Reading the interface between a minibinder and a thioesterase

The target is a Hoeflea sp. thioesterase, or possibly one domain of it: MQDDLSLLTLPRSELIVSEDWIDDNRHMNAAYYTVAVKDPALLAHDSWDYGRDFRRRSNQSNFVYNAQVVYLRELLLGDRLAVTTLLKETDGKRIRLLFEIYNADQDYLAALVQYLVIHVDLGPPPRAVNMPDPLAARLRRVQAAHAGYPLPPEADRLLAMPLKPR

The starting binder has 87 residues: MSLEEKIKELVKEIDLDIKSVVKKMQKFADEFGKREGINAFRFKKKLWDVIGKSKTLEEFLLKYGEKLTPEEREFQLKILEEILKEQ

Predicted starting complex, target first:
């Protein structure tokens, strides 16, 4: 059984804002925040035995079907990023992932990215299915370990215009 | 007695595992941090930088303390004392 304390160390990746990601305002373009979490997501899935090896042995995988990005502070060319991944929710078929994107050089939270992900049997044809019990149980343990991690309020807000400040 | 030595003594009396202590520390930070002049969010974030890298409660609390300001260290001590009162 994997040590519960090791699950409290969030999957973490480091990368650098590349020139290809910069817009005319000399900031990281909004579109590239999802690019920035691609490898972090793969690393996180691998760490939960829900990555490439799992896909190879089971012919099952997962598809992202919804995304939210919250932009908190700008990122610039050459900034070093740290991306952490949380498993926020799981129900035996779906998971909600939350990525924190930090500017590692200046130590601030720059953005939140969240994905809704659904479990699939690749077939062919691919179809959404319930997770096998061992996978579902493993992901519930990860989710439980991550549940106490502190997040800013933007992590739980729906896309809407907020009420006027008091 | 130094804050480190006092923490070591308190830890010897705590009958809870690391996960239980962490849960209580986060709860106390949320409930009492503002009153004590502590930013609960930052206090909890520093905790998570260390928790998965520690094997014992003592190791965790000492490593965590290294990341805290003096005011946060005093608050850490108050939390540990409250945990003991609840035992």
């Amino acid at each position: 059984m994997q040590d519960d304390l090791s699950l409290l160390t969030l999957p973490r990746s480091e990368l650098i804002v590349s020139e290809d990601w910069i817009d005319d305002n000399r900031h990281m373009n909004a579109a590239y925040y999802t690019v920035a979490v691609k490898d972090p997501a793969l690393l996180a899935h691998d760490s939960w035995d829900y990555g490439r090896d799992f896909r190879r042995r089971s012919n099952q995988s997962n598809f992202v079907y919804n995304a939210q990005v919250v932009y908190l502070r700008e990122l610039l060319l050459g900034d070093r990023l740290a991306v952490t991944t949380l498993l926020k929710e799981t129900d035996g078929k779906r998971i909600r992932l939350l990525f924190e994107i930090y500017n590692a050089d200046q130590d601030y939270l720059a953005a939140l990215v969240q994905y809704l992900v659904i479990h699939v049997d690749l077939g062919p044809p691919p179809r959404a299915v319930n997770m096998p019990d061992p996978l579902a149980a493993r992901l519930r343990r990860v989710q439980a370990a991550h549940a106490g991690y502190p997040l800013p309020p933007e992590a739980d807000r729906l896309l809407a215009m907020p009420l006027k400040p008091r | 007695m130094s804050l480190e030595e006092k923490i070591k003594e308190l830890v010897k009396e705590i009958d809870l595992d690391i996960k239980s202590v962490v849960k209580k520390m986060q709860k106390f930070a949320d409930e009492f941090g503002k009153r004590e002049g502590i930013n609960a969010f930052r206090f909890k974030k520093k905790l998570w930088d260390v928790i998965g890298k520690s094997k014992t409660l003592e190791e965790f609390l000492l490593k965590y303390g290294e990341k805290l300001t003096p005011e946060e260290r005093e608050f850490q001590l108050k939390i540990l004392e409250e945990i003991l009162k609840e035992q």

The target site combines a helical patch around Leu5 and Leu8, a loop from Gly148 to Pro152, and the strand residues Glu100 and Tyr102. All structures and binding outcomes here are computed, not measured. Each mutant is made from and compared with the parent, the best design so far. Residues belong to the binder unless marked as the target's.

Gln26 hydrogen-bonds to the backbone of target Gly148, Phe41 rests on target Pro150, Leu151 and Pro152, and Ile51 meets target Leu8. With arginine in place of Gln26, tyrosine in place of Phe41 and methionine in place of Ile51, would binding suffer?

Result: Yes, predicted binding suffers badly, and no reliable pose emerges. Tyrosine's hydroxyl may suit the nonpolar loop poorly, but any of the three could be responsible.

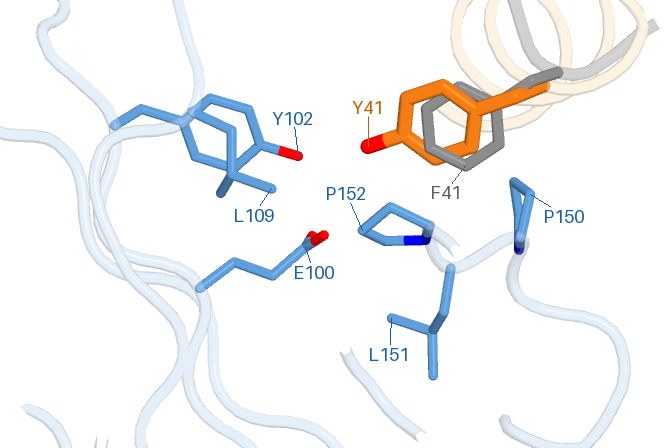
Tyrosine (orange) replaces Phe41 (gray) beside target residues (blue) including Pro150 to Pro152. In every panel, a dashed line is a polar contact in that particular model; the text follows the consensus of the predictions, so the two can differ.

Lys12 has no lasting contact, while Lys44, like Phe41, leans on target Pro150. With glutamate in place of Lys12, tyrosine in place of Phe41 and methionine in place of Lys44, does the mutant bind less or more avidly?

Result: Far less avidly, the model predicts, and its placement is uncertain. Tyr41 recurs, which raises suspicion without isolating it.

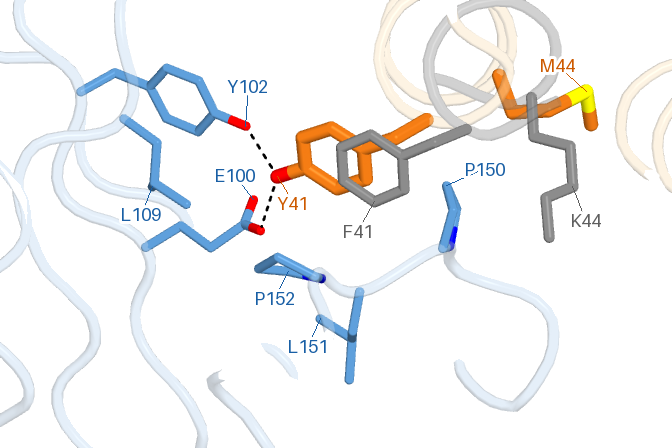
Tyr41 and Met44 near target Pro150 to Pro152.

Lys19 lies against target Asp4 and Leu5, forming a salt bridge with the aspartate, and Ser54 grazes that leucine. Is binding preserved, improved or reduced with arginine in place of Lys19, aspartate in place of Gln26 and methionine in place of Ser54?

Result: Predicted binding is sharply reduced, with no dependable pose. Aspartate cannot donate glutamine's hydrogen bond, which may contribute.

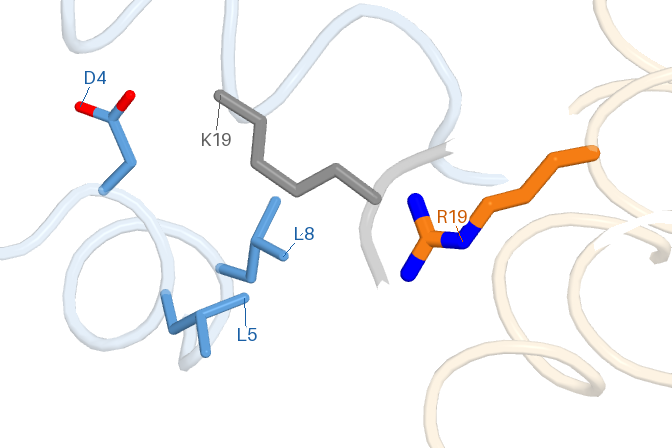
Arg19, laid onto the parent's pose, near target Asp4 and Leu5.

Gly52 brushes target Leu5 and Thr9. Would binding suffer with threonine in its place, glutamate in place of the salt-bridging Lys19 and histidine in place of Gln26?

Result: Yes, severely in the model, which cannot settle on a pose. Glutamate may repel target Asp4, and threonine may crowd the target helix.

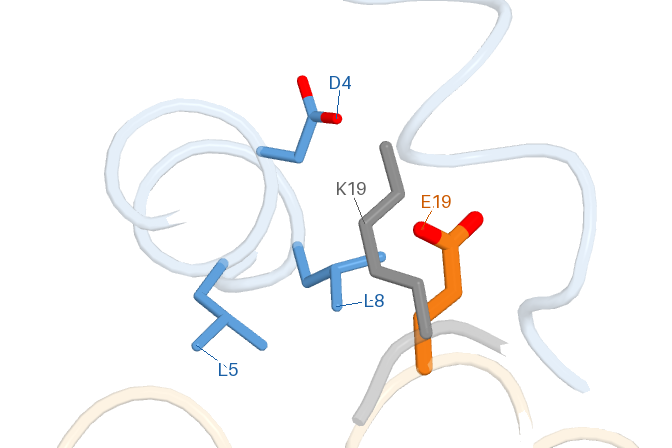
Glu19 near target Asp4, Leu5 and Leu8.

Phe32 and Arg35, in the second helix, make no steady target contact. Does a mutant with leucine in place of Phe32 and lysine in place of Arg35 bind less or more avidly?

Result: More avidly, by prediction, and it becomes the parent. Neither new residue engages the target, and Lys19 loses its salt bridge to target Asp4, so the contacts do not explain the gain.

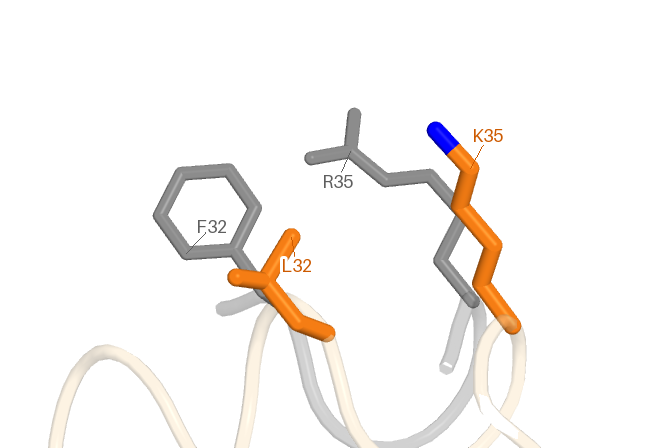
Leu32 and Lys35, with no target residue close enough to draw.

Trp48 spans target Leu8, His146 and Gly148 to Pro150. Is binding preserved, improved or reduced with phenylalanine in its place, lysine in place of Gln26 and alanine in place of Ile51?

Result: Computed binding is greatly reduced. Phe48 keeps the same partners, but Lys26 loses the hydrogen bond and Ala51 only skims target Leu5 and Leu8. Lys19 slips off target Leu5, although Asp49 gains a backbone hydrogen bond to target Thr9. The smaller side chains at 48 and 51 probably bury less nonpolar surface.

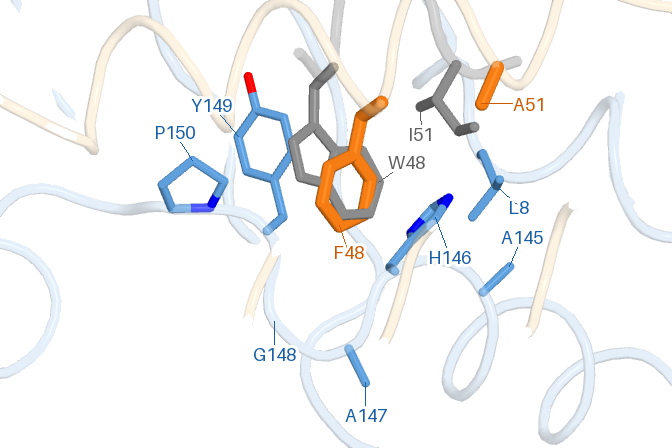
Phe48 and Ala51 near target Leu8 and Ala145 to Pro150.

Asp17 sits near the like-charged target Asp3. Lys45 forms a salt bridge with target Glu100 and hydrogen-bonds to target Tyr102, Tyr149 and the Pro150 backbone. Would binding suffer with valine in place of Asp17, aspartate in place of Gln26 and isoleucine in place of Lys45?

Result: Yes, predicted binding falls steeply, leaving no trustworthy pose. A likely cause is that isoleucine's side chain can make none of lysine's polar bonds.

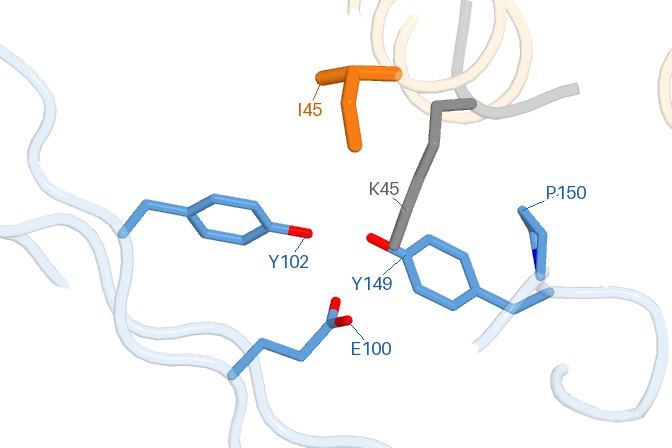
Ile45 near target Glu100, Tyr102 and Tyr149.

Ile18 rests on target Leu5. With methionine in its place, arginine in place of Lys45 and tyrosine in place of Gly52, does the mutant bind less or more avidly?

Result: Much less avidly in the model, with the pose unresolved. Arginine keeps the charge, but its broad tip may fit lysine's partners poorly, and Tyr52 may clash.

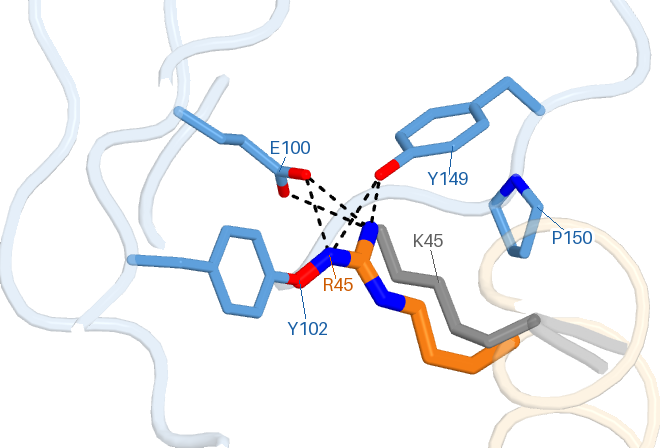
Arg45 near target Glu100, Tyr102 and Tyr149.

Phe41 covers the target's proline-rich loop, Ile51 touches target Leu8, and Ile79 has no steady contact. Is binding preserved, improved or reduced with leucine in place of Phe41 and valine in place of both Ile51 and Ile79?

Result: Predicted binding is greatly improved, making this the parent. Leu41 and Val51 retain their predecessors' partners, and Val79 stays off the interface. Lys45 keeps its polar bonds but no longer nestles against target Tyr149 and Pro150. Slightly smaller nonpolar groups may seat better, though no single substitution can be credited.

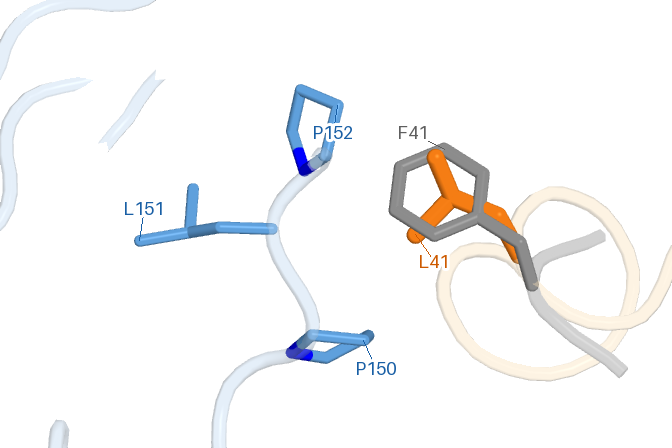
Leu41 beside target Pro150, Leu151 and Pro152.

In this parent, Arg42 forms a salt bridge with target Asp107. Would binding suffer with asparagine in its place, methionine in place of Lys45 and glutamine in place of Trp48?

Result: Yes, a large loss is predicted, with no credible pose. Removing two salt bridges and a broad aromatic surface plausibly loosens the third helix's hold.

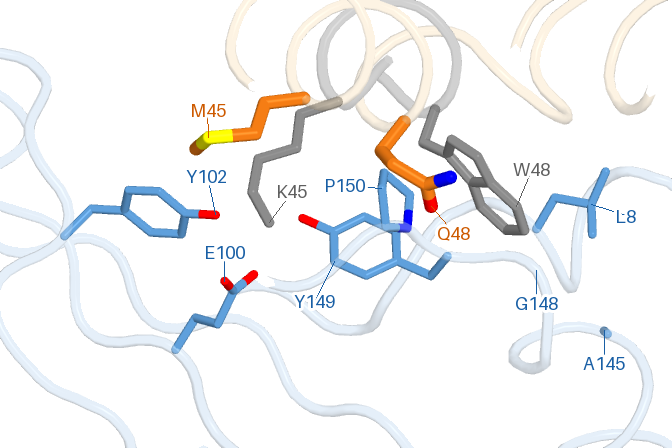
Gln48 and Met45, laid onto the parent's pose, near target Leu8, Glu100 and Tyr149.

Leu41 lies on target Pro150 to Pro152. With aspartate in its place, glutamate in place of Gln26 and arginine in place of Lys45, does the mutant bind less or more avidly?

Result: Far less avidly, as computed, and its position is unclear. Burying aspartate's charge against nonpolar residues is probably costly, whatever the other substitutions do.

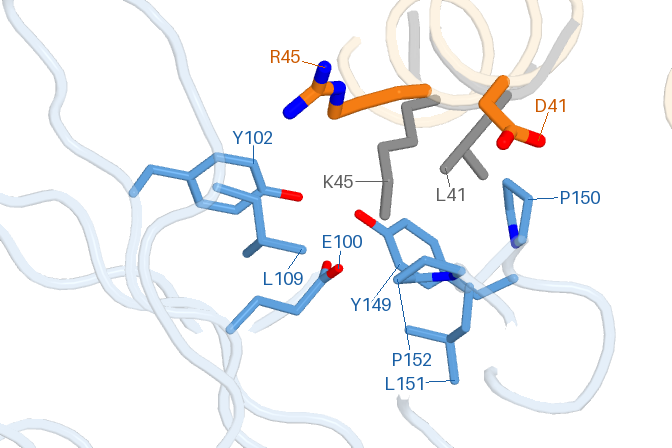
Arg45 and Asp41, laid onto the parent's pose, near target Glu100 and Pro150 to Pro152.

Ile18 and Lys19 press on target Leu5, while Gly52 grazes target Leu5, Ser6, Leu8 and Thr9. Is binding preserved, improved or reduced with methionine in place of Ile18, arginine in place of Lys19 and alanine in place of Gly52?

Result: Modelled binding is heavily reduced, without a firm pose. These substitutions are all mild, which suggests little spare room around target Leu5.

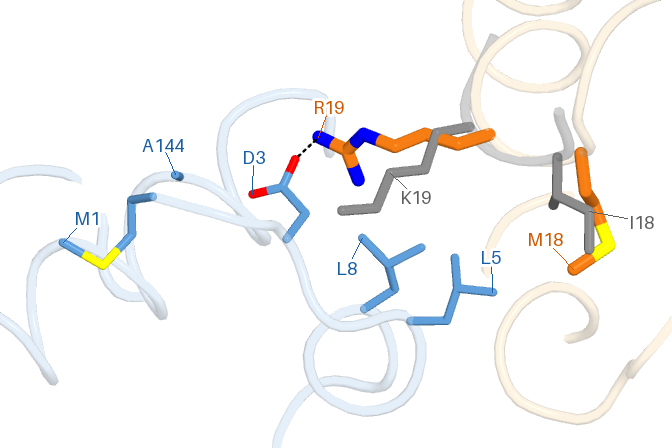
Arg19 and Met18 near target Asp3, Leu5 and Leu8.

Lys53 just reaches target Thr9. Would binding suffer with glutamate in its place, tyrosine in place of Lys19 and tryptophan in place of Gln26?

Result: Yes, expected binding drops sharply, and no convincing pose appears. The bulky rings may not fit where slender, flexible side chains do.

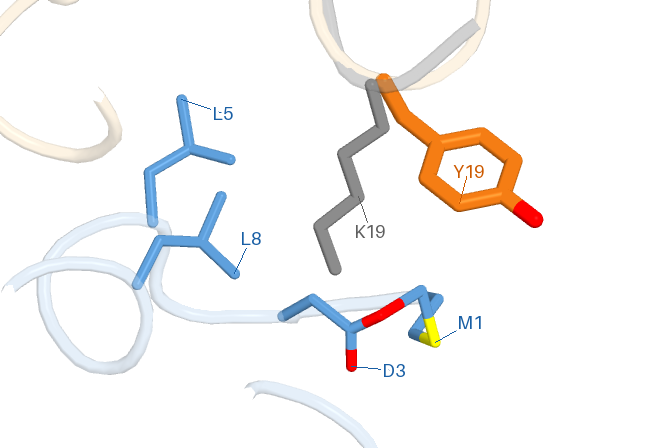
Tyr19, laid onto the parent's pose, near target Asp3 and Leu5.

Leu41 contacts the target loop, and Gly52 skirts the target helix. With phenylalanine in place of Leu41 and arginine in place of Gly52, does the mutant bind less or more avidly?

Result: Much less avidly, by prediction, with no secure pose. Earlier parents dock with Phe41, so crowding by Arg52 is a reasonable suspect, though both may contribute.

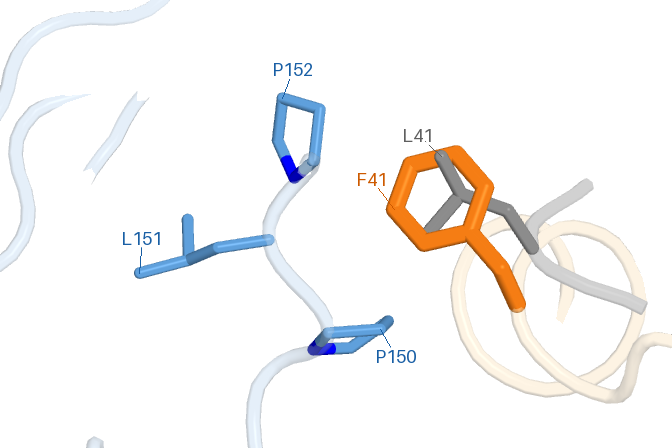
Phe41 beside target Pro150, Leu151 and Pro152.

Met25 and Asn39 lack steady contacts, while Arg42 pairs with target Asp107. Is binding preserved, improved or reduced with alanine in place of Met25, aspartate in place of Asn39 and lysine in place of Arg42?

Result: Predicted binding is improved, and all three are kept. Lys42 only brushes target Asp107 and the other two remain off the interface, so the contacts leave this gain unexplained.

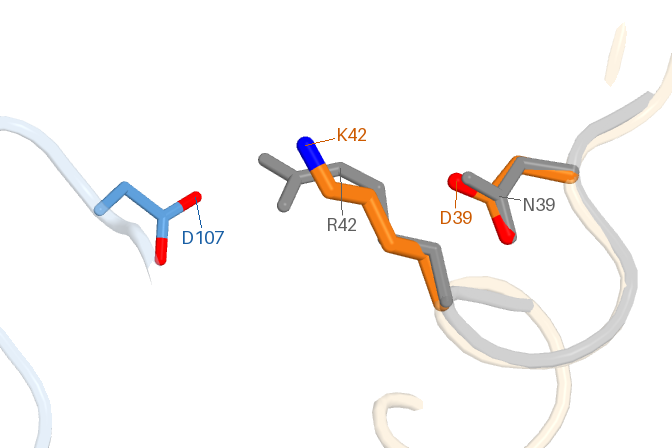
Lys42 and Asp39 shown with target Asp107.

This last mutant is the best overall, with a confidently modelled interface and far better predicted binding than the start: MSLEEKIKELVKEIDLDIKSVVKKAQKFADELGKKEGIDALKFKKKLWDVVGKSKTLEEFLLKYGEKLTPEEREFQLKVLEEILKEQ

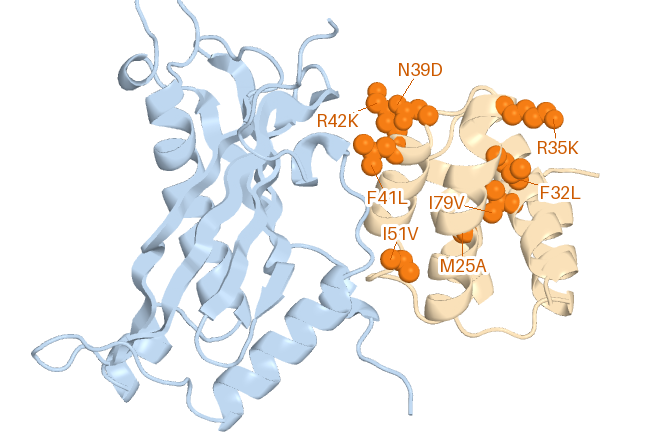
The final complex, with the target pale blue, the binder pale orange and side chains that differ from the start as orange spheres.

For this target, the predictions favor a third helix carrying lysine at 45, to bond with target Glu100, Tyr102, Tyr149 and the Pro150 backbone, and tryptophan at 48, to bridge target Leu8 and the loop. They favor modest nonpolar side chains on either side, with leucine at 41 on target Pro150 to Pro152 and valine at 51 on target Leu8. Around this core, Lys44 rests on target Pro150, Gln26 bonds to the backbone of target Gly148, and Ile18 and Lys19 cover target Leu5, with Lys19 also pairing with target Asp3.

The predictions disfavor mutants that put polar groups at 41, enlarge Gly52, or replace Ile18, Lys19, Gln26, Lys45 or Trp48, even with similar residues. Because every mutant combines substitutions, each of these preferences remains an inference.